Biochemist: The target is a DUF4440 domain-containing protein from Nonomuraea dietziae, possibly just one domain of it, and the binder is a 72-residue minibinder.

Target sequence: MTTPTPEPTPTPTPVSAPPDSPPASTHNLTPADRDADACQAEIVRHHRVIEDWLTGRGTRADLPTFTDAHTPAFTLITPDGEALPLSRVVTMIEPAYGAAPTLTIAIRDVKVVVSAEPFVVATYEEHHGGQNPSVRRATVVFVRDATARHGLRWTHLHETWTKVSSEKPPA

Starting binder: SNSEELIRKVEKFLAVYNIIMRQNGKPPDRAFIELVEENEGDPKKLLEKLKKFLVEKGYITEEELKLIEAND

Backbone model:
């Protein structure tokens, strides 16, 4: 789902009437389908970077990979309602290298809500496993940016807790 | 410097606690707040008390503590 690429760019060839049918793989892709694939790839990529940082399986040289995913104007609304600019998010993440060695992060249910210029808006679920499992829902606003790995750069993220997180057994 | 390393380690273990509380959707508990306030002028003592607090409260295991320390 997340990785299909439109068919490669063979040039139409003759000046006489070539076959008109596009390859079957391309006529089923809308701009919204391409944005859904890009959102899936970018959200998963970014959370892999976060997981590797927090578990200590990455390297400290990877911090720019985290920070550069965002526009300079990036803002976060945490699940607790705190509004943070990018500089504060980086200040929080930097000391957290290796701070959650058993953490897993799984992304589920990525959906594009708005597909427009210059923004794409998506929602998704972020499932944390390990010692302290939890689930949050998120809405992300992306700016289109061809220099970003998947053409999308994080400019706003709003997270909420879900009430469906698993609970530990009673003490 | 040794002071800078010690402060970085304190910040790391504060981050450990904050991650756990955010994952559980809970505000910091009073015991944590008091621990930090009582020891904020002594980072070495704060660090040792933070580690002990996290393990004794069951927020991390001893094995996890070793992993966290190894990932300086």
């Amino acid at each position: 789902m997340t990785t299909p690429t439109p068919e490669p760019t063979p040039t139409p060839t003759p000046v006489s009437a070539p076959p008109d049918s596009p390859p079957a793989s391309t006529h089923n892709l809308t701009p919204a389908d391409r944005d859904a694939d890009a959102c899936q790839a970018e959200i998963v990529r970014h959370h892999r970077v976060i997981e590797d940082w927090l578990t200590g399986r990455g390297t400290r040289a990877d911090l720019p990979t985290f920070t550069d995913a965002h526009t300079p104007a990036f803002t976060l609304i945490t699940p607790d309602g705190e509004a943070l600019p990018l500089s504060r998010v980086v200040t929080m993440i930097e000391p957290a290298y290796g701070a959650a060695p058993t953490l897993t992060i799984a992304i589920r249910d990525v959906k594009v809500v708005v597909s427009a210029e210059p923004f794409v808006v998506a929602t998704y679920e972020e499932h944390h496993g390990g010692q302290n499992p939890s689930v949050r829902r998120a809405t992300v606003v992306f700016v289109r940016d061809a220099t970003a790995r998947h053409g999308l750069r994080w400019t706003h993220l709003h997270e909420t807790w879900t009430k469906v997180s698993s609970e530990k057994p009673p003490a | 410097s040794n002071s800078e390393e010690l402060i970085r380690k304190v910040e790391k273990f504060l981050a450990v606690y904050n991650i756990i509380m955010r994952q559980n959707g809970k505000p910091p508990d009073r015991a944590f707040i008091e621990l930090v306030e009582e020891n904020e002028g002594d980072p070495k003592k704060l660090l040792e008390k933070l580690k002990k607090f996290l393990v004794e409260k069951g927020y991390i295991t001893e094995e996890e503590l070793k992993l966290i320390e190894a990932n300086d």

What is the site like?

Structural biologist: It is mostly loops, including a stretch rich in proline and alanine from Pro95 to Pro101 and the polar Gln131 and Asn132, with some helix and strand nearby. The binder faces it with helices 1 and 4. All structures and binding effects here are model predictions, so experiments could tell a different story.

Biochemist: Take the starting binder as the template. What does A15V do?

Structural biologist: Ala15, in helix 1, rests against the target's Ala96. The mutation is predicted to destabilize the complex. Valine reaches Pro95 as well as Ala96, and contacts appear elsewhere, including a hydrogen bond from the binder's Gln23 to the target's His128. Those gains don't explain the result, though a branched side chain may shift a closely fitted helix.

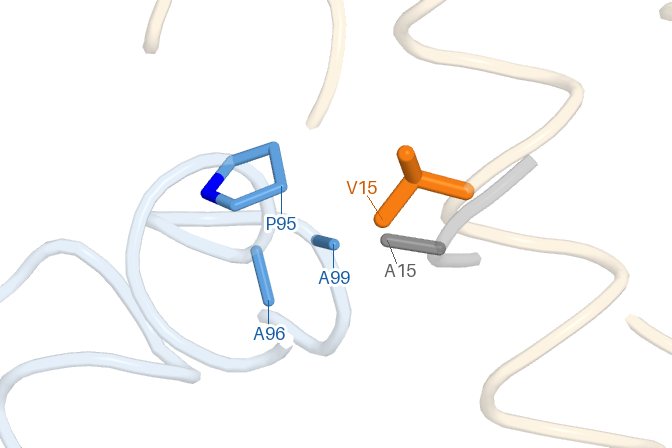
A15V beside the target's Pro95, Ala96 and Ala99, with the old side chain gray, the new one orange and target residues blue. In every panel, a dashed line is a polar contact in that particular model; only those that persist from model to model count as bonds in the text.

Biochemist: What about A15F/R22A/I68V?

Structural biologist: Besides Ala15, this changes Arg22 in helix 1, which forms a salt bridge with the target's Glu82 and lies against Met92, and Ile68 in helix 4, which sits on the target's Pro101. The variant comes out far behind in the prediction, with no reliable binding arrangement. Crowding at 15 or thinner packing at 68 could contribute, but the effects can't be separated.

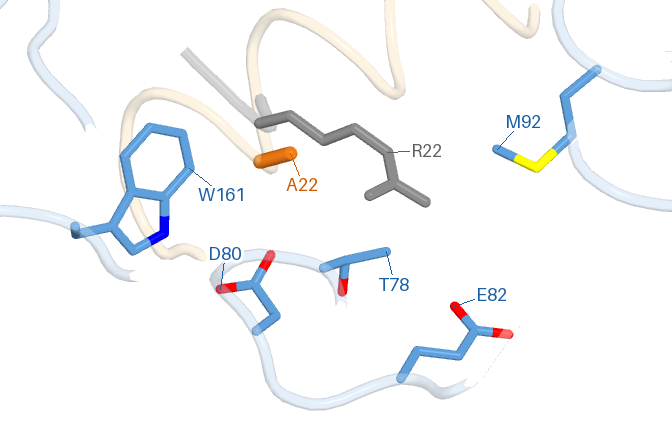
R22A near the target's Asp80, Glu82 and Met92.

Biochemist: And A15K/R22K/D72E?

Structural biologist: Ala15 and Arg22 change again, along with the terminal Asp72, which only grazes the target's Arg60. This is expected to hurt badly, and the binder finds no convincing placement. Positions 22 and 72 keep their charges, so I suspect the long, charged lysine facing Ala96.

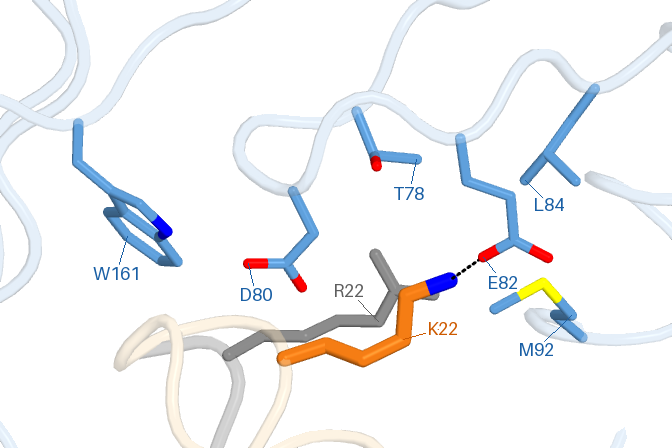
R22K near the target's Asp80, Glu82 and Met92.

Biochemist: How does N24D/L67Q/I68S fare?

Structural biologist: Asn24, at the end of helix 1, brushes the target's Asn132, while Leu67 and Ile68 both cover Pro101. The variant is predicted to destabilize the complex severely, leaving its geometry uncertain. A proline ring offers a nonpolar surface, which glutamine and serine probably cover poorly.

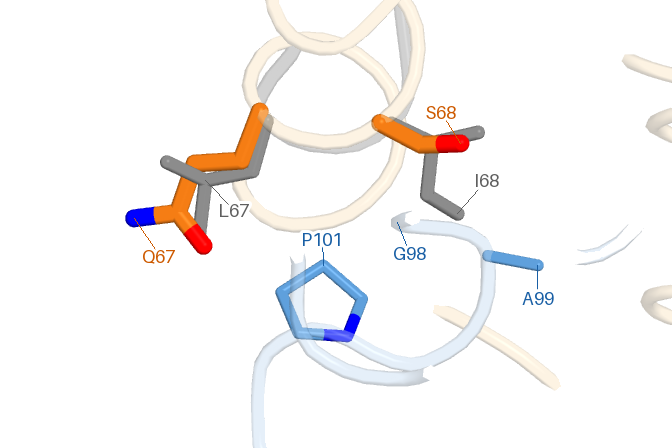
L67Q and I68S by the target's Gly98, Ala99 and Pro101.

Biochemist: Then K12L/R22K/I68L?

Structural biologist: Lys12, in helix 1, hydrogen-bonds to the backbone of the target's Tyr97 and lies along Gly98, despite the like charge of Arg60 nearby. Arg22 pairs with Glu82, and Ile68 meets Pro101. The combination falls far behind in the prediction, and no dependable complex emerges. Leucine's side chain cannot make that hydrogen bond, which may be part of the cost.

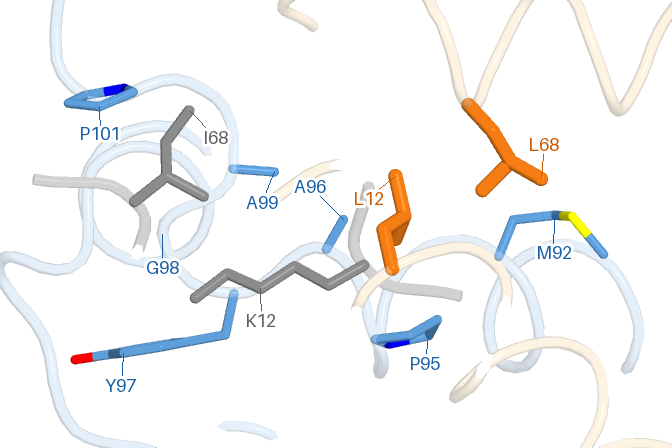
K12L and I68L along the target's Tyr97, Gly98, Ala99 and Pro101.

Biochemist: What happens with A15W/L67F/N71L?

Structural biologist: Ala15 contacts Ala96 and Leu67 contacts Pro101. Asn71, in helix 4, skims the target's Thr55, Gly56, Arg60, Tyr97 and Gly98. These mutations are expected to hurt a great deal, and the binder's position becomes unclear. The aromatic rings may be too bulky for a surface made of such small residues.

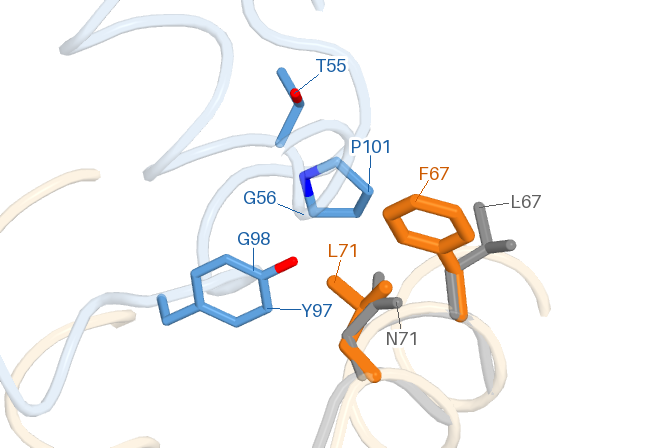
N71L and L67F, laid onto the template's pose, near the target's Thr55, Gly56, Gly98 and Pro101.

Biochemist: And N71Y by itself?

Structural biologist: It replaces the same lightly touching asparagine, and it comes out behind in the prediction. Tyrosine hydrogen-bonds to the backbone of Thr55 and lies against Gly56 and Gly98. That looks favorable, so the contacts leave the outcome unexplained.

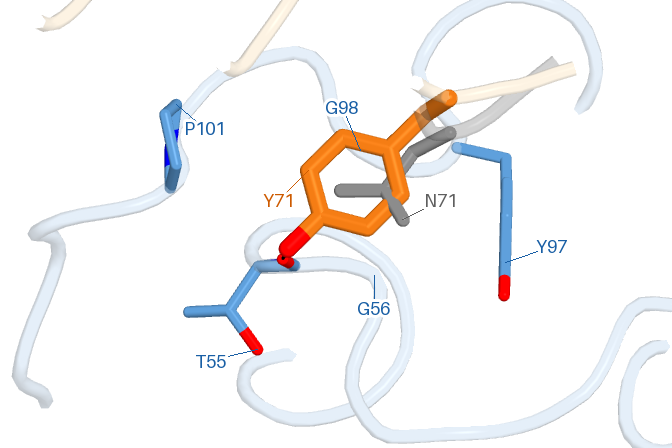
N71Y among the target's Thr55, Gly56, Tyr97 and Gly98.

Biochemist: What does I20V do?

Structural biologist: Ile20, in helix 1, presses against the target's Asn132. Shortening it is predicted to stabilize the complex, and this variant becomes the template. Valine makes no lasting target contact, but the binder's Asn24 now settles against Asn132. Removing a little nonpolar bulk may give that amide room to meet a polar partner.

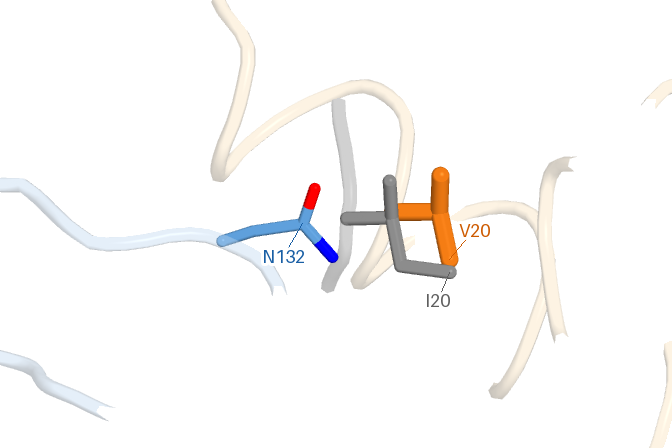
I20V near the target's Asn132.

Biochemist: With Val20 in place, what about A15M/E64L?

Structural biologist: Ala15 faces Ala96, while Glu64, in helix 4, hydrogen-bonds to the target's Thr102 and rests against it and Gln131. A large destabilization is predicted, with no trustworthy arrangement of the chains. Methionine may crowd position 15, and leucine seems a poor match for two polar neighbors.

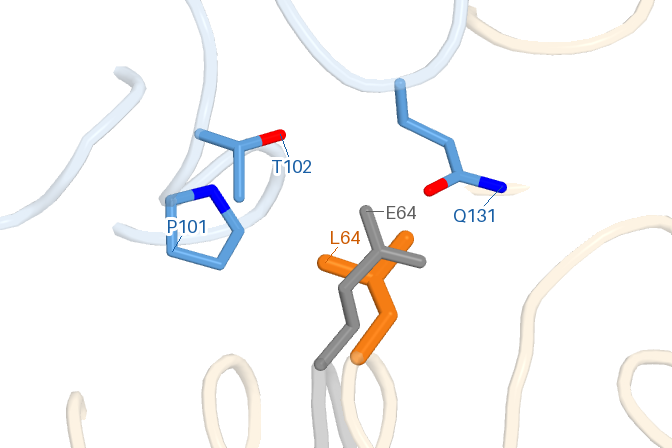
E64L near the target's Pro101, Thr102 and Gln131.

Biochemist: How about A15T/V16M?

Structural biologist: These helix 1 neighbors sit on the target's Ala96 and Ala99, respectively. The pair is expected to hurt substantially. Both new residues keep those partners and the binder's Lys12 also reaches Ala99, but its Asn24 no longer lies snugly against Asn132. Larger side chains here might displace the far end of the helix.

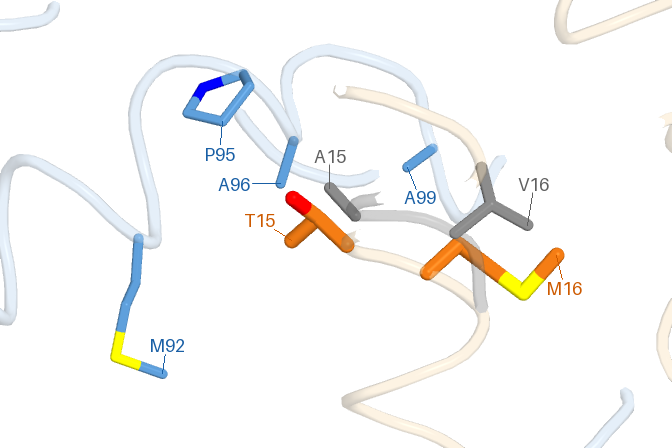
A15T and V16M facing the target's Pro95, Ala96 and Ala99.

Biochemist: And K9R/A31G?

Structural biologist: Neither Lys9 in helix 1 nor Ala31 in helix 2 has a persistent target contact. The variant comes out about level in the prediction, so the template stays. The replacements also stay clear of the target, which probably explains the indifference.

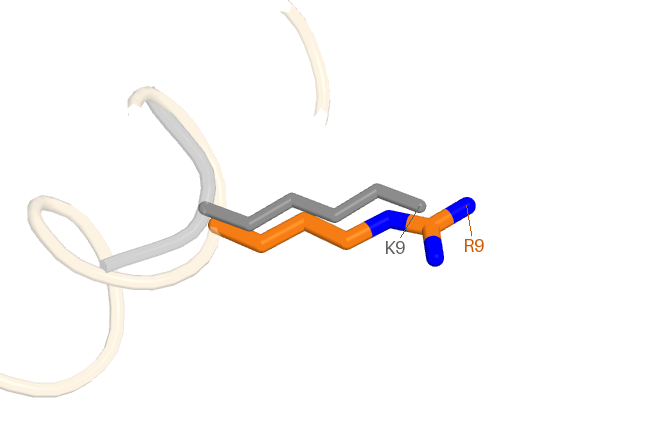
K9R, with no target residue close enough to be drawn.

Biochemist: What do you see for R8K/R22L?

Structural biologist: Arg8, in helix 1, lies near the target's similarly charged Arg60, and Arg22 has its salt bridge to Glu82. This variant is predicted to destabilize the complex. Lys8 has no regular partner, and Leu22 only brushes the target's Met92, Arg136 and Trp161. The binder's Ala15 gains Pro95, but Asn24 loses its close fit to Asn132. Giving up the salt bridge with little in return may be the problem.

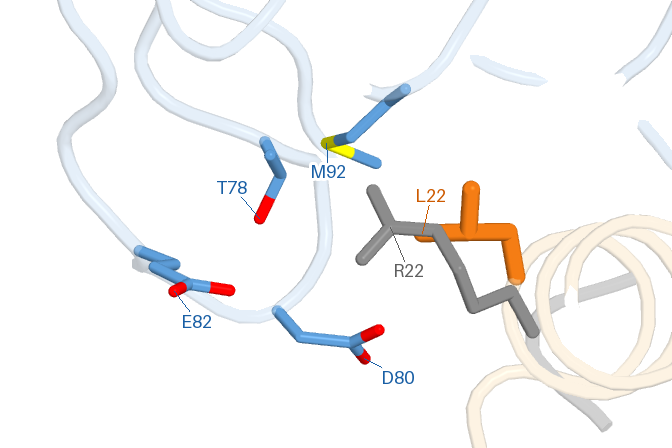
R22L near the target's Asp80, Glu82 and Met92.

Biochemist: What about E64D?

Structural biologist: Glu64 has its hydrogen bond to Thr102 and lies against Thr102 and Gln131. The mutation lands far behind in the prediction. Aspartate scarcely reaches those residues or Pro101, although the binder's Gln23 picks up the target's His128. The charge is unchanged and the side chain is one carbon shorter, so reach seems to matter.

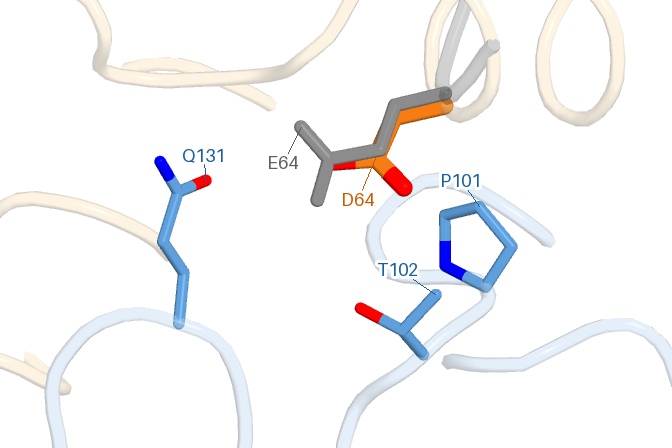
E64D near the target's Pro101, Thr102 and Gln131.

Biochemist: And R8K/V16E/N24F?

Structural biologist: Arg8 is near Arg60, Val16 sits on Ala99, and Asn24 both hydrogen-bonds to and lies against Asn132. The set is expected to hurt severely, and no credible placement results. Glutamate puts a charge on a nonpolar contact and phenylalanine cannot make the side-chain hydrogen bond, so either could be responsible.

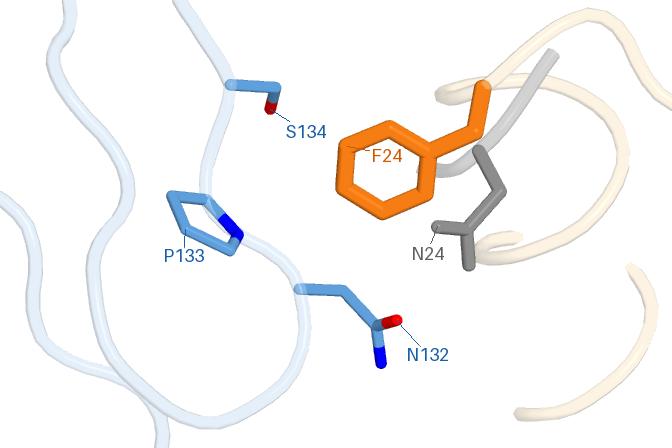
N24F, laid onto the template's pose, beside the target's Asn132, Pro133 and Ser134.

Biochemist: How does R8V/I68L do?

Structural biologist: It removes the arginine near Arg60 and reshapes the isoleucine on Pro101. The complex is predicted to be much less stable. Val8 makes no sustained contact, while Leu68 touches both Ala99 and Pro101, and the binder's Lys12 loses its hydrogen bond to Tyr97. That loss may outweigh any relief of charge repulsion, though I can't tell which mutation causes it.

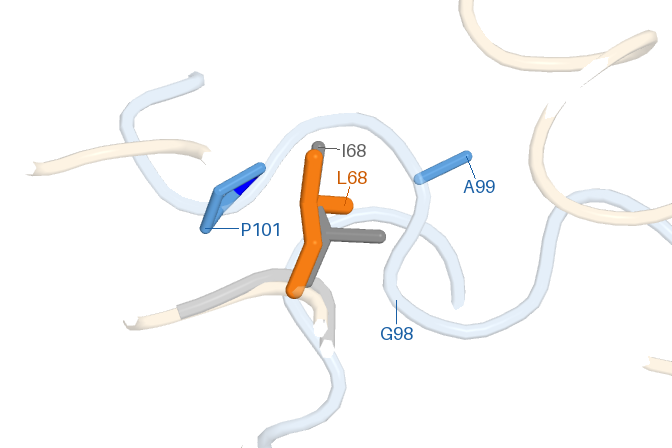
I68L beside the target's Gly98, Ala99 and Pro101.

Biochemist: What happens with R22Q/G25R?

Structural biologist: Arg22 pairs with Glu82, and Gly25, in the loop after helix 1, has no stable target contact. The variant comes out far ahead in the prediction and becomes the template. Gln22 and Arg25 both lie against the target's Trp161. The binder's Gln23 now nestles against Asn132, while Asn24 keeps only its hydrogen bond there. A broad indole ring suits flat amide and guanidinium groups, which plausibly more than repays the lost salt bridge. Neither mutation can be credited alone.

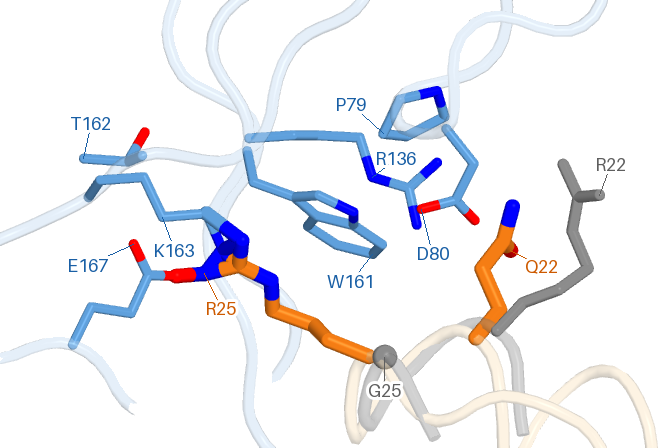
R22Q and G25R near the target's Asp80, Arg136 and Trp161.

Biochemist: On that template, what about E11K/N24R/K49L?

Structural biologist: Glu11, in helix 1, grazes the target's Pro95, Asn24 hydrogen-bonds to Asn132, and Lys49, in helix 3, has no consistent target contact. Together the mutations are expected to help, and they are kept. Lys11 still only grazes Pro95, and Leu49 stays off the target. Arg24 preserves the bond to Asn132 and the binder's Gln23 adds another, while Glu64 loses its bond to Thr102. Better hydrogen bonding around Asn132 may account for the gain.

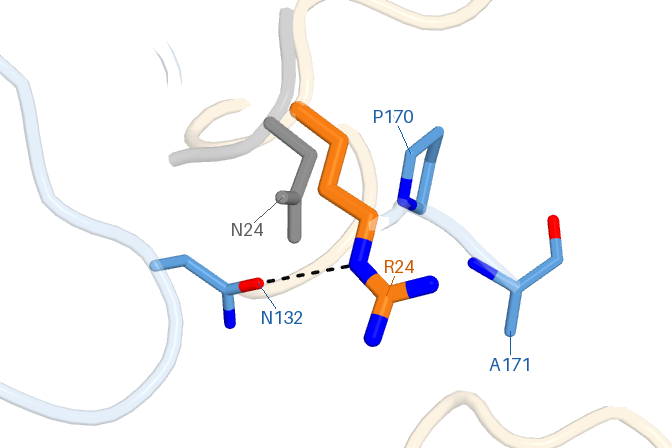
N24R near the target's Asn132, Pro170 and Ala171.

Biochemist: Which design is best overall?

Structural biologist: That one, carrying E11K/I20V/R22Q/N24R/G25R/K49L. It comes out far ahead of the starting binder in the prediction, with a confidently modelled interface.

Final binder: SNSEELIRKVKKFLAVYNIVMQQRRKPPDRAFIELVEENEGDPKKLLELLKKFLVEKGYITEEELKLIEAND

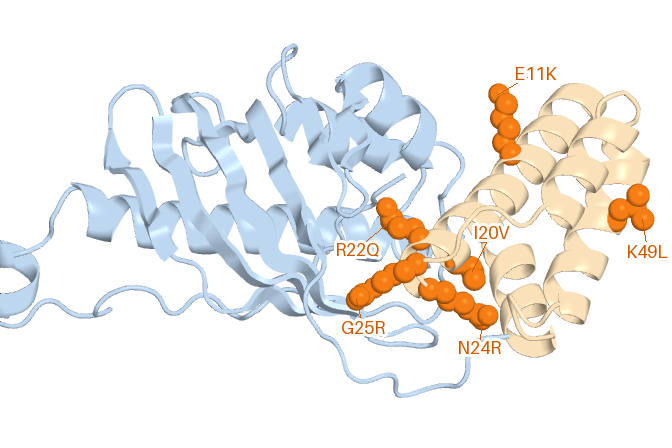
The whole final complex, with the target pale blue, the binder pale orange and side chains that differ from the start as orange spheres.

Biochemist: So what does this target want from a binder?

Structural biologist: The predictions favor compact nonpolar residues along the target's proline and alanine loop: Ala15 on Ala96, Val16 on Ala99, and Leu67 and Ile68 on Pro101. They also favor keeping Lys12 for its bond to the Tyr97 backbone, and the reach of Glu64, which ends up against Gln131. In the final model, the binder's Asn71 bonds to the backbone of Thr55, and its Arg8 and Asp72 meet Arg60.

Around the end of helix 1, the predictions favor a smaller Val20, hydrogen-bonding Gln23 and Arg24 for Asn132, and Gln22 with Arg25 against Trp161, even at the price of the Glu82 salt bridge.

They argue against valine at 15, aspartate at 64 and tyrosine at 71. Other enlargements at 15 and polar replacements at 16, 67 or 68 also look risky, though that evidence comes only from combined mutations. Extra contacts alone do not ensure better predicted binding.